Mutational analysis of a minibinder against a STAS domain-containing protein

The starting design is a 92-residue helical minibinder, modelled against a mostly helical surface of a STAS domain-containing protein from Nitrospirota.

Target sequence: MNNFSILSKTINGIVIFLPKGYVNDLGAENLEHACEEFLSKEMKKVVINFSEIQYINSIGASIFTGIVQKIAEHNGMLCFTNMKKVHSDVFEMLGITRHVKVFKEEKDAVNFLKESN

Starting binder sequence: SEDDNLTEEEIKERAFRHAERLLRRLRRGRRRGDEDLDDVVDEIDNEDYMGVLIYLLIKGDFDDAEFYARQLKNKRIRRLALNLVDFVWRLN

This is the structural model for those sequences.
């Protein structure tokens, strides 16, 4: 069963994704495709808010490396917010968070990105 | 229930133990020969297999991670696995 959805919103050239549910291979691929769509429109400041994510399986986690790489290829900026510690620990061990600024709350990531060049 | 009360540390430890058990099966298959290894690879679903690769990468066993990634028969999952190995390796 794959109960997955993505809400997206934009503010001041920043796209904010709020994926909800189970981030498995299908869910993570959908998120990756959504990111690619906004990057093709030159929206290079991206926030992924983890607050509505219930689970990230191993395939979902590995697909996040592709998201990090794609945003880096476009000279973009990626922030994660509202992560559970179990997910942030795994992402740190894999090195994903070396390429991503992590914030507790969405507003902090948005403020950071507004002040960035 | 008991699963609802697991700490974050317990969740991680269970995942690592599961990956370690699967890795031991892969290593036994590898020692026994190509046909036995292929059988073990076919028995492990993609989520669990990727979990083994992540476990190997966290331990720094990059040569083994690449070897087992190349054993995957599904082209899409194999590409993802090899990209993950390359991503983590470049950070080290």
């Amino acid at each position: 069963m794959n109960n997955f959805s993505i809400l997206s919103k934009t503010i001041n050239g920043i796209v904010i994704f709020l994926p909800k549910g189970y981030v498995n291979d299908l869910g993570a691929e959908n998120l990756e495709h959504a990111c690619e769509e906004f990057l093709s429109k030159e929206m290079k400041k991206v926030v992924i808010n983890f607050s509505e994510i219930q689970y990230i399986n191993s395939i979902g986690a590995s697909i996040f490396t592709g998201i990090v790489q794609k945003i880096a290829e476009h000279n973009g900026m990626l922030c994660f917010t509202n992560m559970k510690k179990v997910h942030s620990d795994v992402f740190e061990m894999l090195g994903i968070t070396r390429h991503v600024k992590v914030f507790k709350e969405e507003k902090d990531a948005v403020n950071f990105l507004k002040e960035s060049n | 229930s008991e699963d609802d009360n697991l700490t974050e540390e317990e969740i991680k430890e269970r995942a690592f133990r599961h990956a370690e058990r699967l890795l031991r099966r892969l290593r036994r298959g590898r020692r026994r020969g190509d046909e036995d290894l292929d059988d073990v690879v076919d028995e492990i679903d993609n989520e669990d297999y990727m979990g083994v690769l992540i476990y190997l990468l966290i331990k720094g066993d990059f040569d083994d991670a690449e070897f087992y990634a190349r054993q995957l028969k599904n082209k899409r999952i194999r590409r993802l696995a090899l990209n993950l190995v390359d991503f983590v390796w470049r950070l080290n």

Binder helix 3 sets E47 and M50 against target N57, S58, I59 and S62, while its I54 and I58 reach target L94 and M93, respectively. On helix 5, R76 forms salt bridges with target D25 and E29, and L80, L84, F87, V88 and L91 make a nonpolar strip facing target segments S62–Q69 and L94–H99. Helix 1 brings E8 and K12 to target K85, V86 and D89.

All structures and binding effects described here are computed, not measured. Mutations are in the binder, and each variant is compared with the parent sequence, the best design up to that point.

(1) F87M is predicted to impair binding. The phenylalanine ring lies against target T65, V68, Q69 and I96, whereas methionine reaches only the polar T65 and Q69. The change trades a rigid side chain for a long, flexible one, although the lost contacts alone may not account for the result. F87 stays.

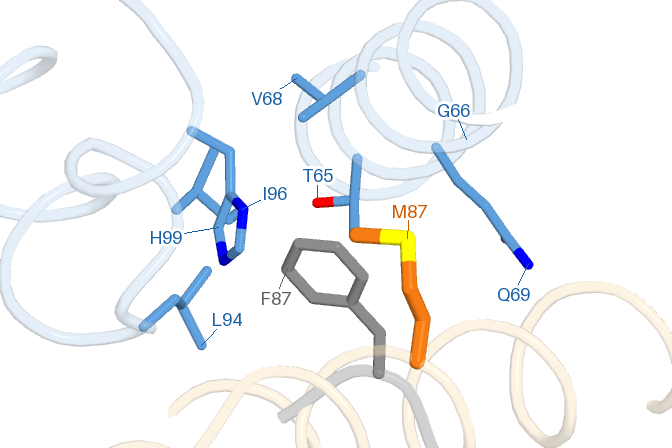
F87M near target T65, V68, Q69 and I96, with the old side chain in gray, the new one in orange and target residues in blue. Throughout, dashed lines are the polar contacts of just the one model drawn; the description keeps to bonds found in a majority of the models.

(2) L80H is predicted to be advantageous. Leucine contacts target S62 and I63. Histidine stays against I63 and also meets target E29, forming a hydrogen bond with it, while binder I77 gains contact with target I59. A ring that can both pack and donate a hydrogen bond probably suits this boundary between acidic and nonpolar surface. L80H enters the parent sequence.

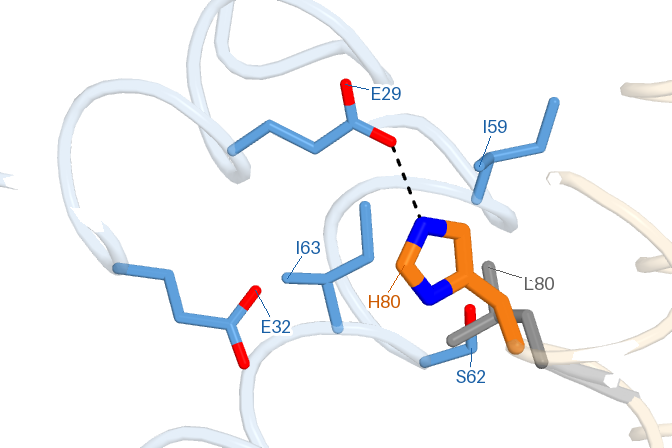
L80H beside target E29, S62 and I63.

(3) Together, K12V and F87M are predicted to be severely damaging. Valine cannot keep the salt bridge from K12 to target D89 and only grazes target V86 and M93. Methionine gives up the contacts that F87 makes in this parent with target G95, I96 and H99. Because F87M alone costs less in the starting background, the lost charge pair may add to the penalty, but K12V is not tested separately.

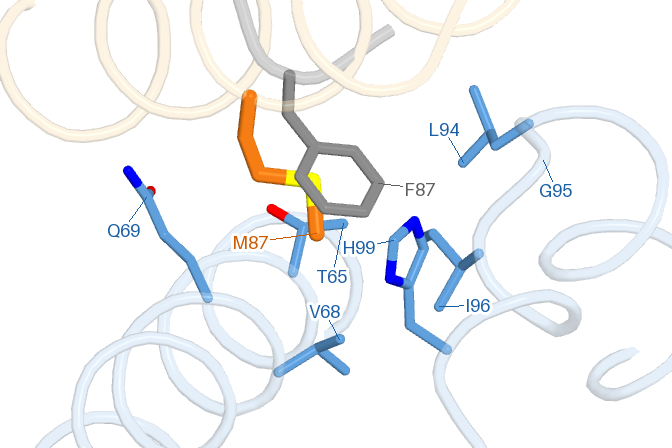
F87M with target T65, V68, Q69, G95, I96 and H99.

(4) N46V is predicted to impair binding greatly. Asparagine makes only glancing contact with target I59, and valine packs against it more fully. Elsewhere, binder M50 loses target S62 and binder L84 loses target L94. A β-branched residue may disturb this part of helix 3, but the contacts do not clearly explain so large an effect.

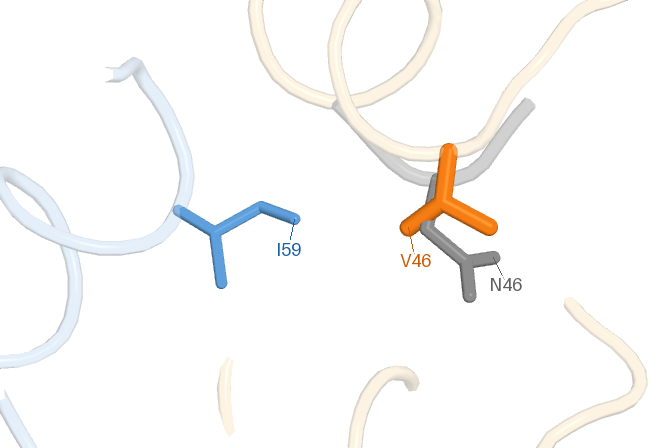
N46V next to target I59.

(5) The combination of G51Y and H80S is predicted to be very harmful. Tyrosine rests on target S58, which glycine scarcely reaches. Serine hydrogen-bonds to target S62 but loses the histidine's interactions with target E29 and I63, and binder L91 separates from target R98. Added bulk at position 51, removal of the histidine, or both could be responsible.

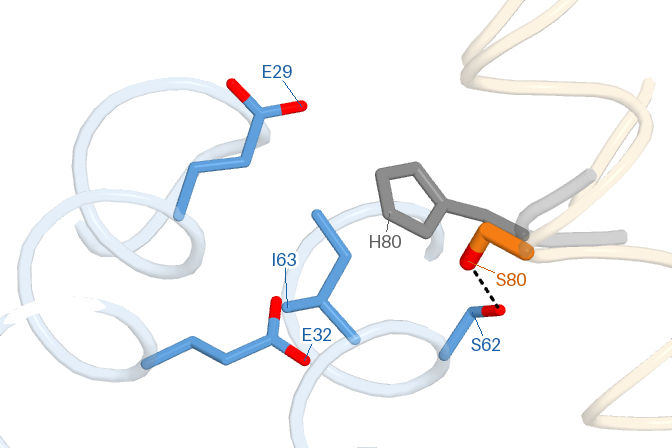
H80S among target E29, E32, S62 and I63.

(6) A variant carrying M50R and L91T is predicted to be highly damaging. M50 covers target S58, I59 and S62, but arginine merely brushes target N57. Threonine retains the contact with target G95 and the backbone hydrogen bond to target R98, without leucine's packing against R98 and H99. The binder shifts, and its E47 loses target N57 and S58. A charge plausibly fits poorly in the methionine's site, though the mutations cannot be judged separately.

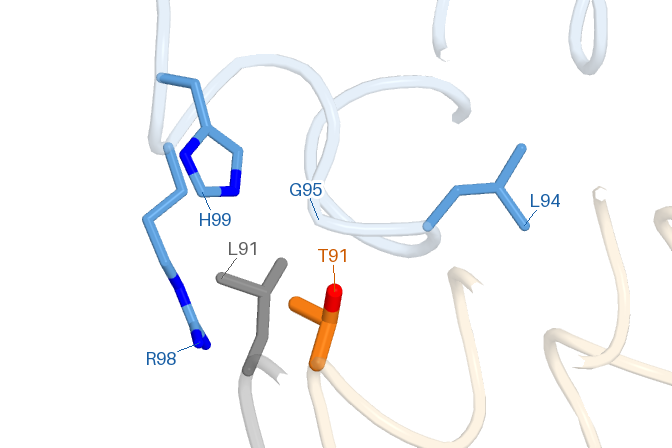
L91T alongside target G95, R98 and H99.

(7) F87Y is predicted to be tolerated, leaving binding essentially unchanged. Tyrosine keeps target T65, Q69 and I96 but loses V68, G95 and H99. New contacts, including binder L84 with target T65 and binder L91 with target I96, may compensate. The added hydroxyl brings no evident benefit, and the parent sequence keeps F87.

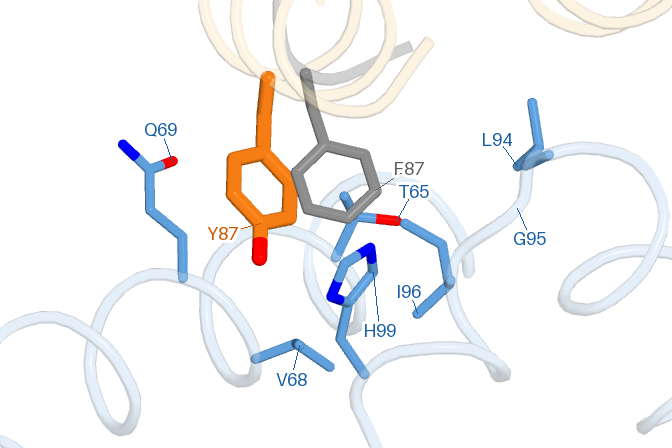
F87Y surrounded by target T65, V68, Q69 and I96.

(8) E47D is predicted to improve binding. Glutamate lies against target N57 and uses its own backbone to hydrogen-bond to target S58. Aspartate hydrogen-bonds to N57 and to the backbone of target S58 and I59, and packs along that whole stretch. The charge is the same, so the likely advantage is geometric: a shorter side chain can place the carboxylate where backbone amides are exposed at the start of a target helix. E47D joins L80H in the parent sequence.

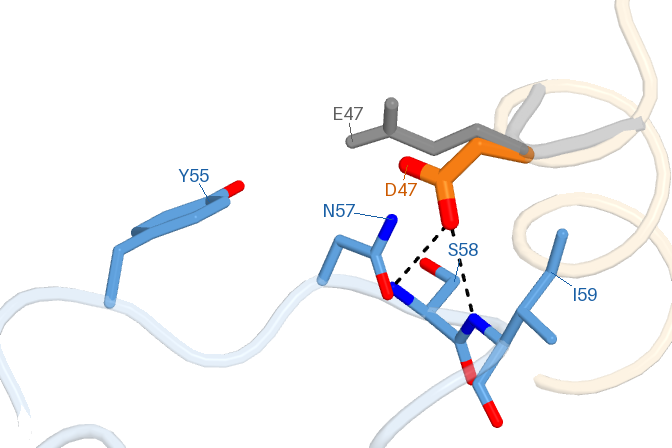
E47D at target N57, S58 and I59.

(9) F87R is predicted to be strongly damaging. Arginine hydrogen-bonds to target T65 and contacts target G66 and Q69, but leaves target V68, I96 and H99. Binder D47 and I77 also lose their packing against target I59. The new hydrogen bond may not repay the cost of holding a long, charged side chain on a partly nonpolar surface.

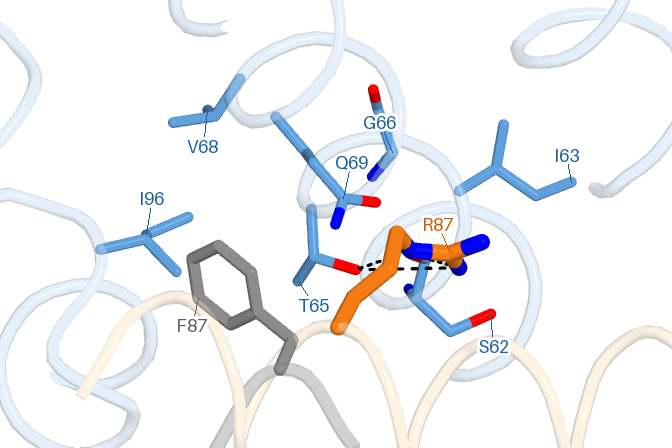
F87R near target T65, G66, V68, Q69 and I96.

(10) F87T is predicted to be harmless, with no clear gain or loss. Threonine also gives up target V68, I96 and H99, yet stays against T65 and Q69 and hydrogen-bonds to Q69. An aromatic ring therefore appears dispensable. A compact, neutral residue with a polar partner may offset lost packing in a way that methionine and arginine do not. The parent sequence is unchanged.

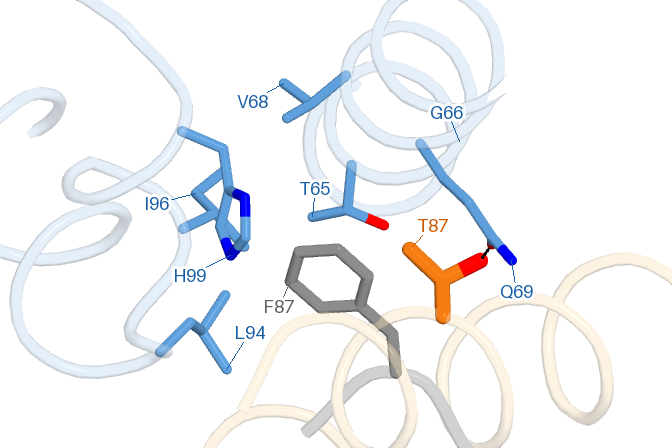
F87T with target T65, V68, Q69 and I96.

(11) I58L is predicted to be harmful. Both isomers contact target M93. Binder L84 loses target L94, but this also happens in the tolerated F87Y and F87T variants, so the contacts leave the outcome unexplained. Isoleucine stays.

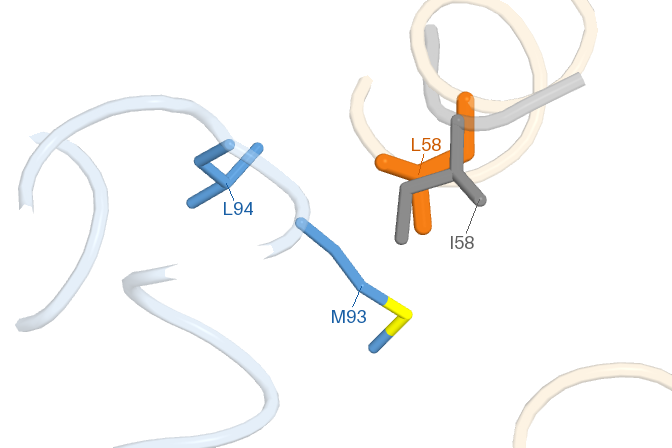
I58L beside target M93 and L94.

(12) M50A is predicted to impair binding severely. Methionine spans target S58, I59 and S62, a reach that alanine's methyl group cannot match. The variant cannot be placed reliably on the target, so its contacts are unknown. As this is a single mutation, it suggests that the packing supplied by M50 is central to the interface.

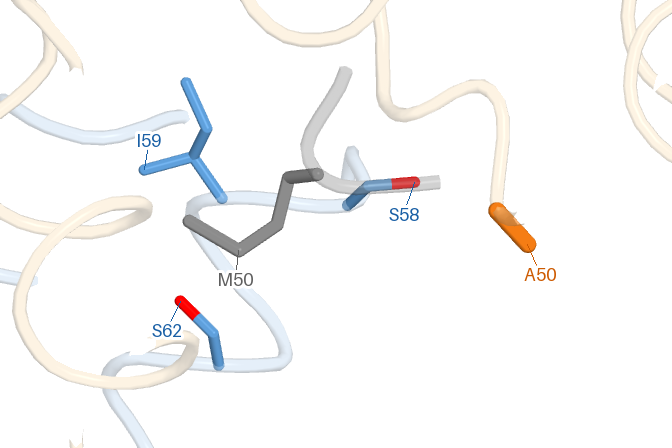
M50A overlaid on the parent's pose, with target S58, I59 and S62.

(13) Pairing D47E with M50F is predicted to be damaging. Phenylalanine contacts target S58, I59 and S62, as methionine does. Glutamate returns to its earlier arrangement, without aspartate's hydrogen bonds to target N57 and the backbone of S58 and I59. Reversing the mutation of variant 8 could be enough to explain the decline, which leaves the effect of M50F uncertain.

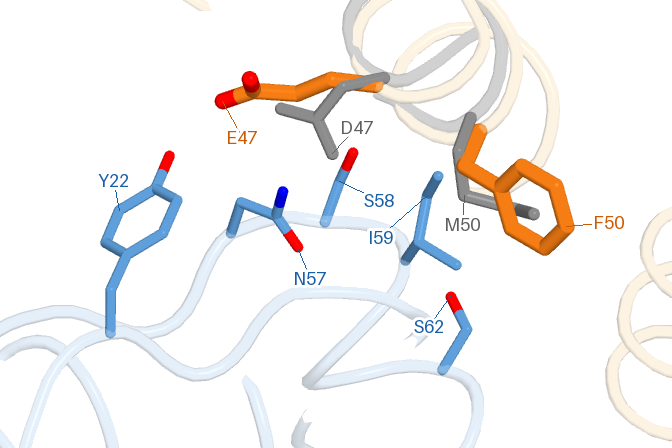
D47E and M50F facing target N57, S58, I59 and S62.

(14) N46V combined with D47P is predicted to be very harmful. In the parent, N46 sits at the edge of target I59 and D47 engages target N57 through I59. No dependable bound arrangement emerges for the variant. Proline removes the carboxylate and restricts the backbone, but N46V already carries a large penalty in variant 4, so proline's share is unknown.

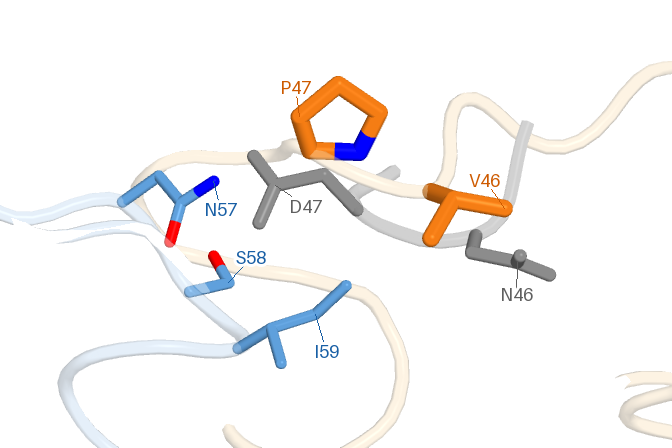
N46V and D47P superimposed on the parent's pose, near target N57, S58 and I59.

(15) N46S is predicted to be tolerated, performing about as well as the parent. Serine, like asparagine, hardly meets target I59. Set beside N46V, this suggests that the position suits a small polar residue even though it contributes little direct contact. N46 is retained.

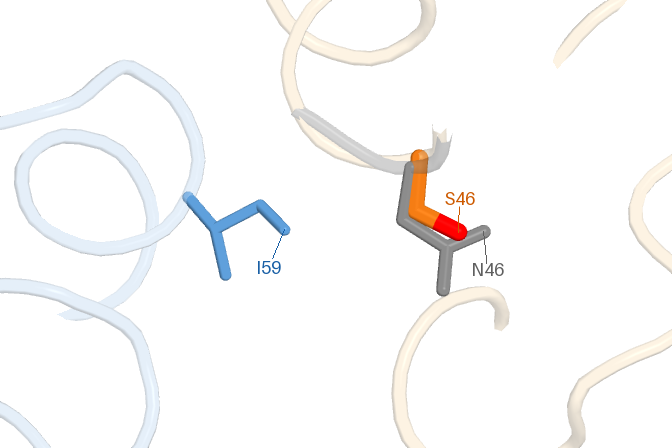
N46S next to target I59.

(16) Jointly, E8S and L84M are predicted to be helpful. E8 contacts target K85 but lies near the like-charged target D89. Serine keeps K85, adds target V86, and hydrogen-bonds to D89 and the V86 backbone. Binder I11 also meets V86, although binder E9 now approaches D89. At position 84, methionine keeps target S62 and exchanges target L94 for T65. Replacing a repulsion with hydrogen bonds is a plausible benefit, but neither mutation is isolated. Both are carried forward.

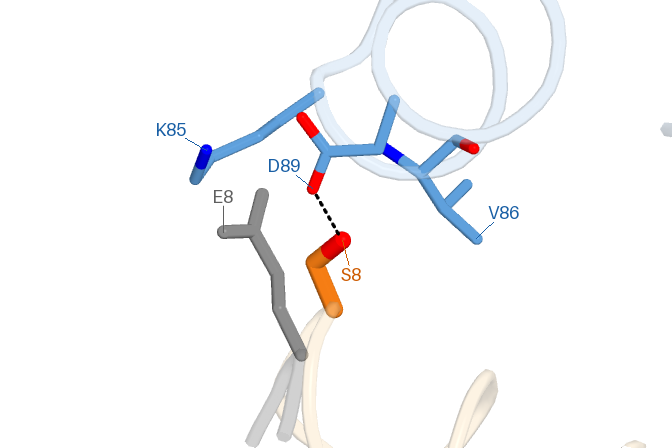
E8S beside target K85, V86 and D89.

Variant 16 is the best design overall. It carries E8S, E47D, L80H and L84M, has a confidently modelled interface, and is predicted to bind far better than the starting design.

Final binder sequence: SEDDNLTSEEIKERAFRHAERLLRRLRRGRRRGDEDLDDVVDEIDNDDYMGVLIYLLIKGDFDDAEFYARQLKNKRIRRHALNMVDFVWRLN

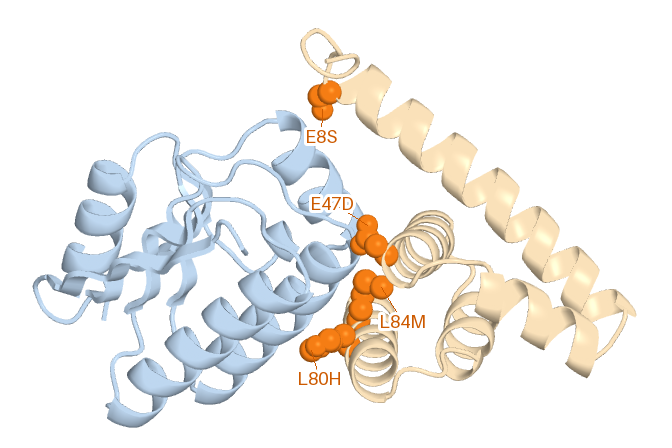
The final complex, with the target in pale blue, the binder in pale orange and the side chains that differ from the start as orange spheres.

The predictions favor a binder that combines nonpolar packing with well-placed hydrogen bonds. On helix 3, they favor aspartate at position 47 for target N57–I59, a substantial nonpolar side chain such as methionine at 50, and isoleucine over leucine at 58. On helix 5, histidine at 80 suits target E29 and I63, and position 87 accepts phenylalanine, tyrosine or threonine. Serine at 8 and methionine at 84 are favored as a pair. The best model also keeps binder K12 and R76 opposite target carboxylates, and binder I54, V88 and L91 against the target's L94–H99 segment, though their individual contributions are untested.

The predictions disfavor valine at binder position 46, alanine at 50, and methionine or arginine at 87. K12V, D47P, M50R, M50F, G51Y, H80S and L91T appear only in unfavorable combinations, so the evidence against each is weaker. Extra contact does not by itself improve predicted binding: the favored side chains match the neighboring target surface in length, shape and polarity.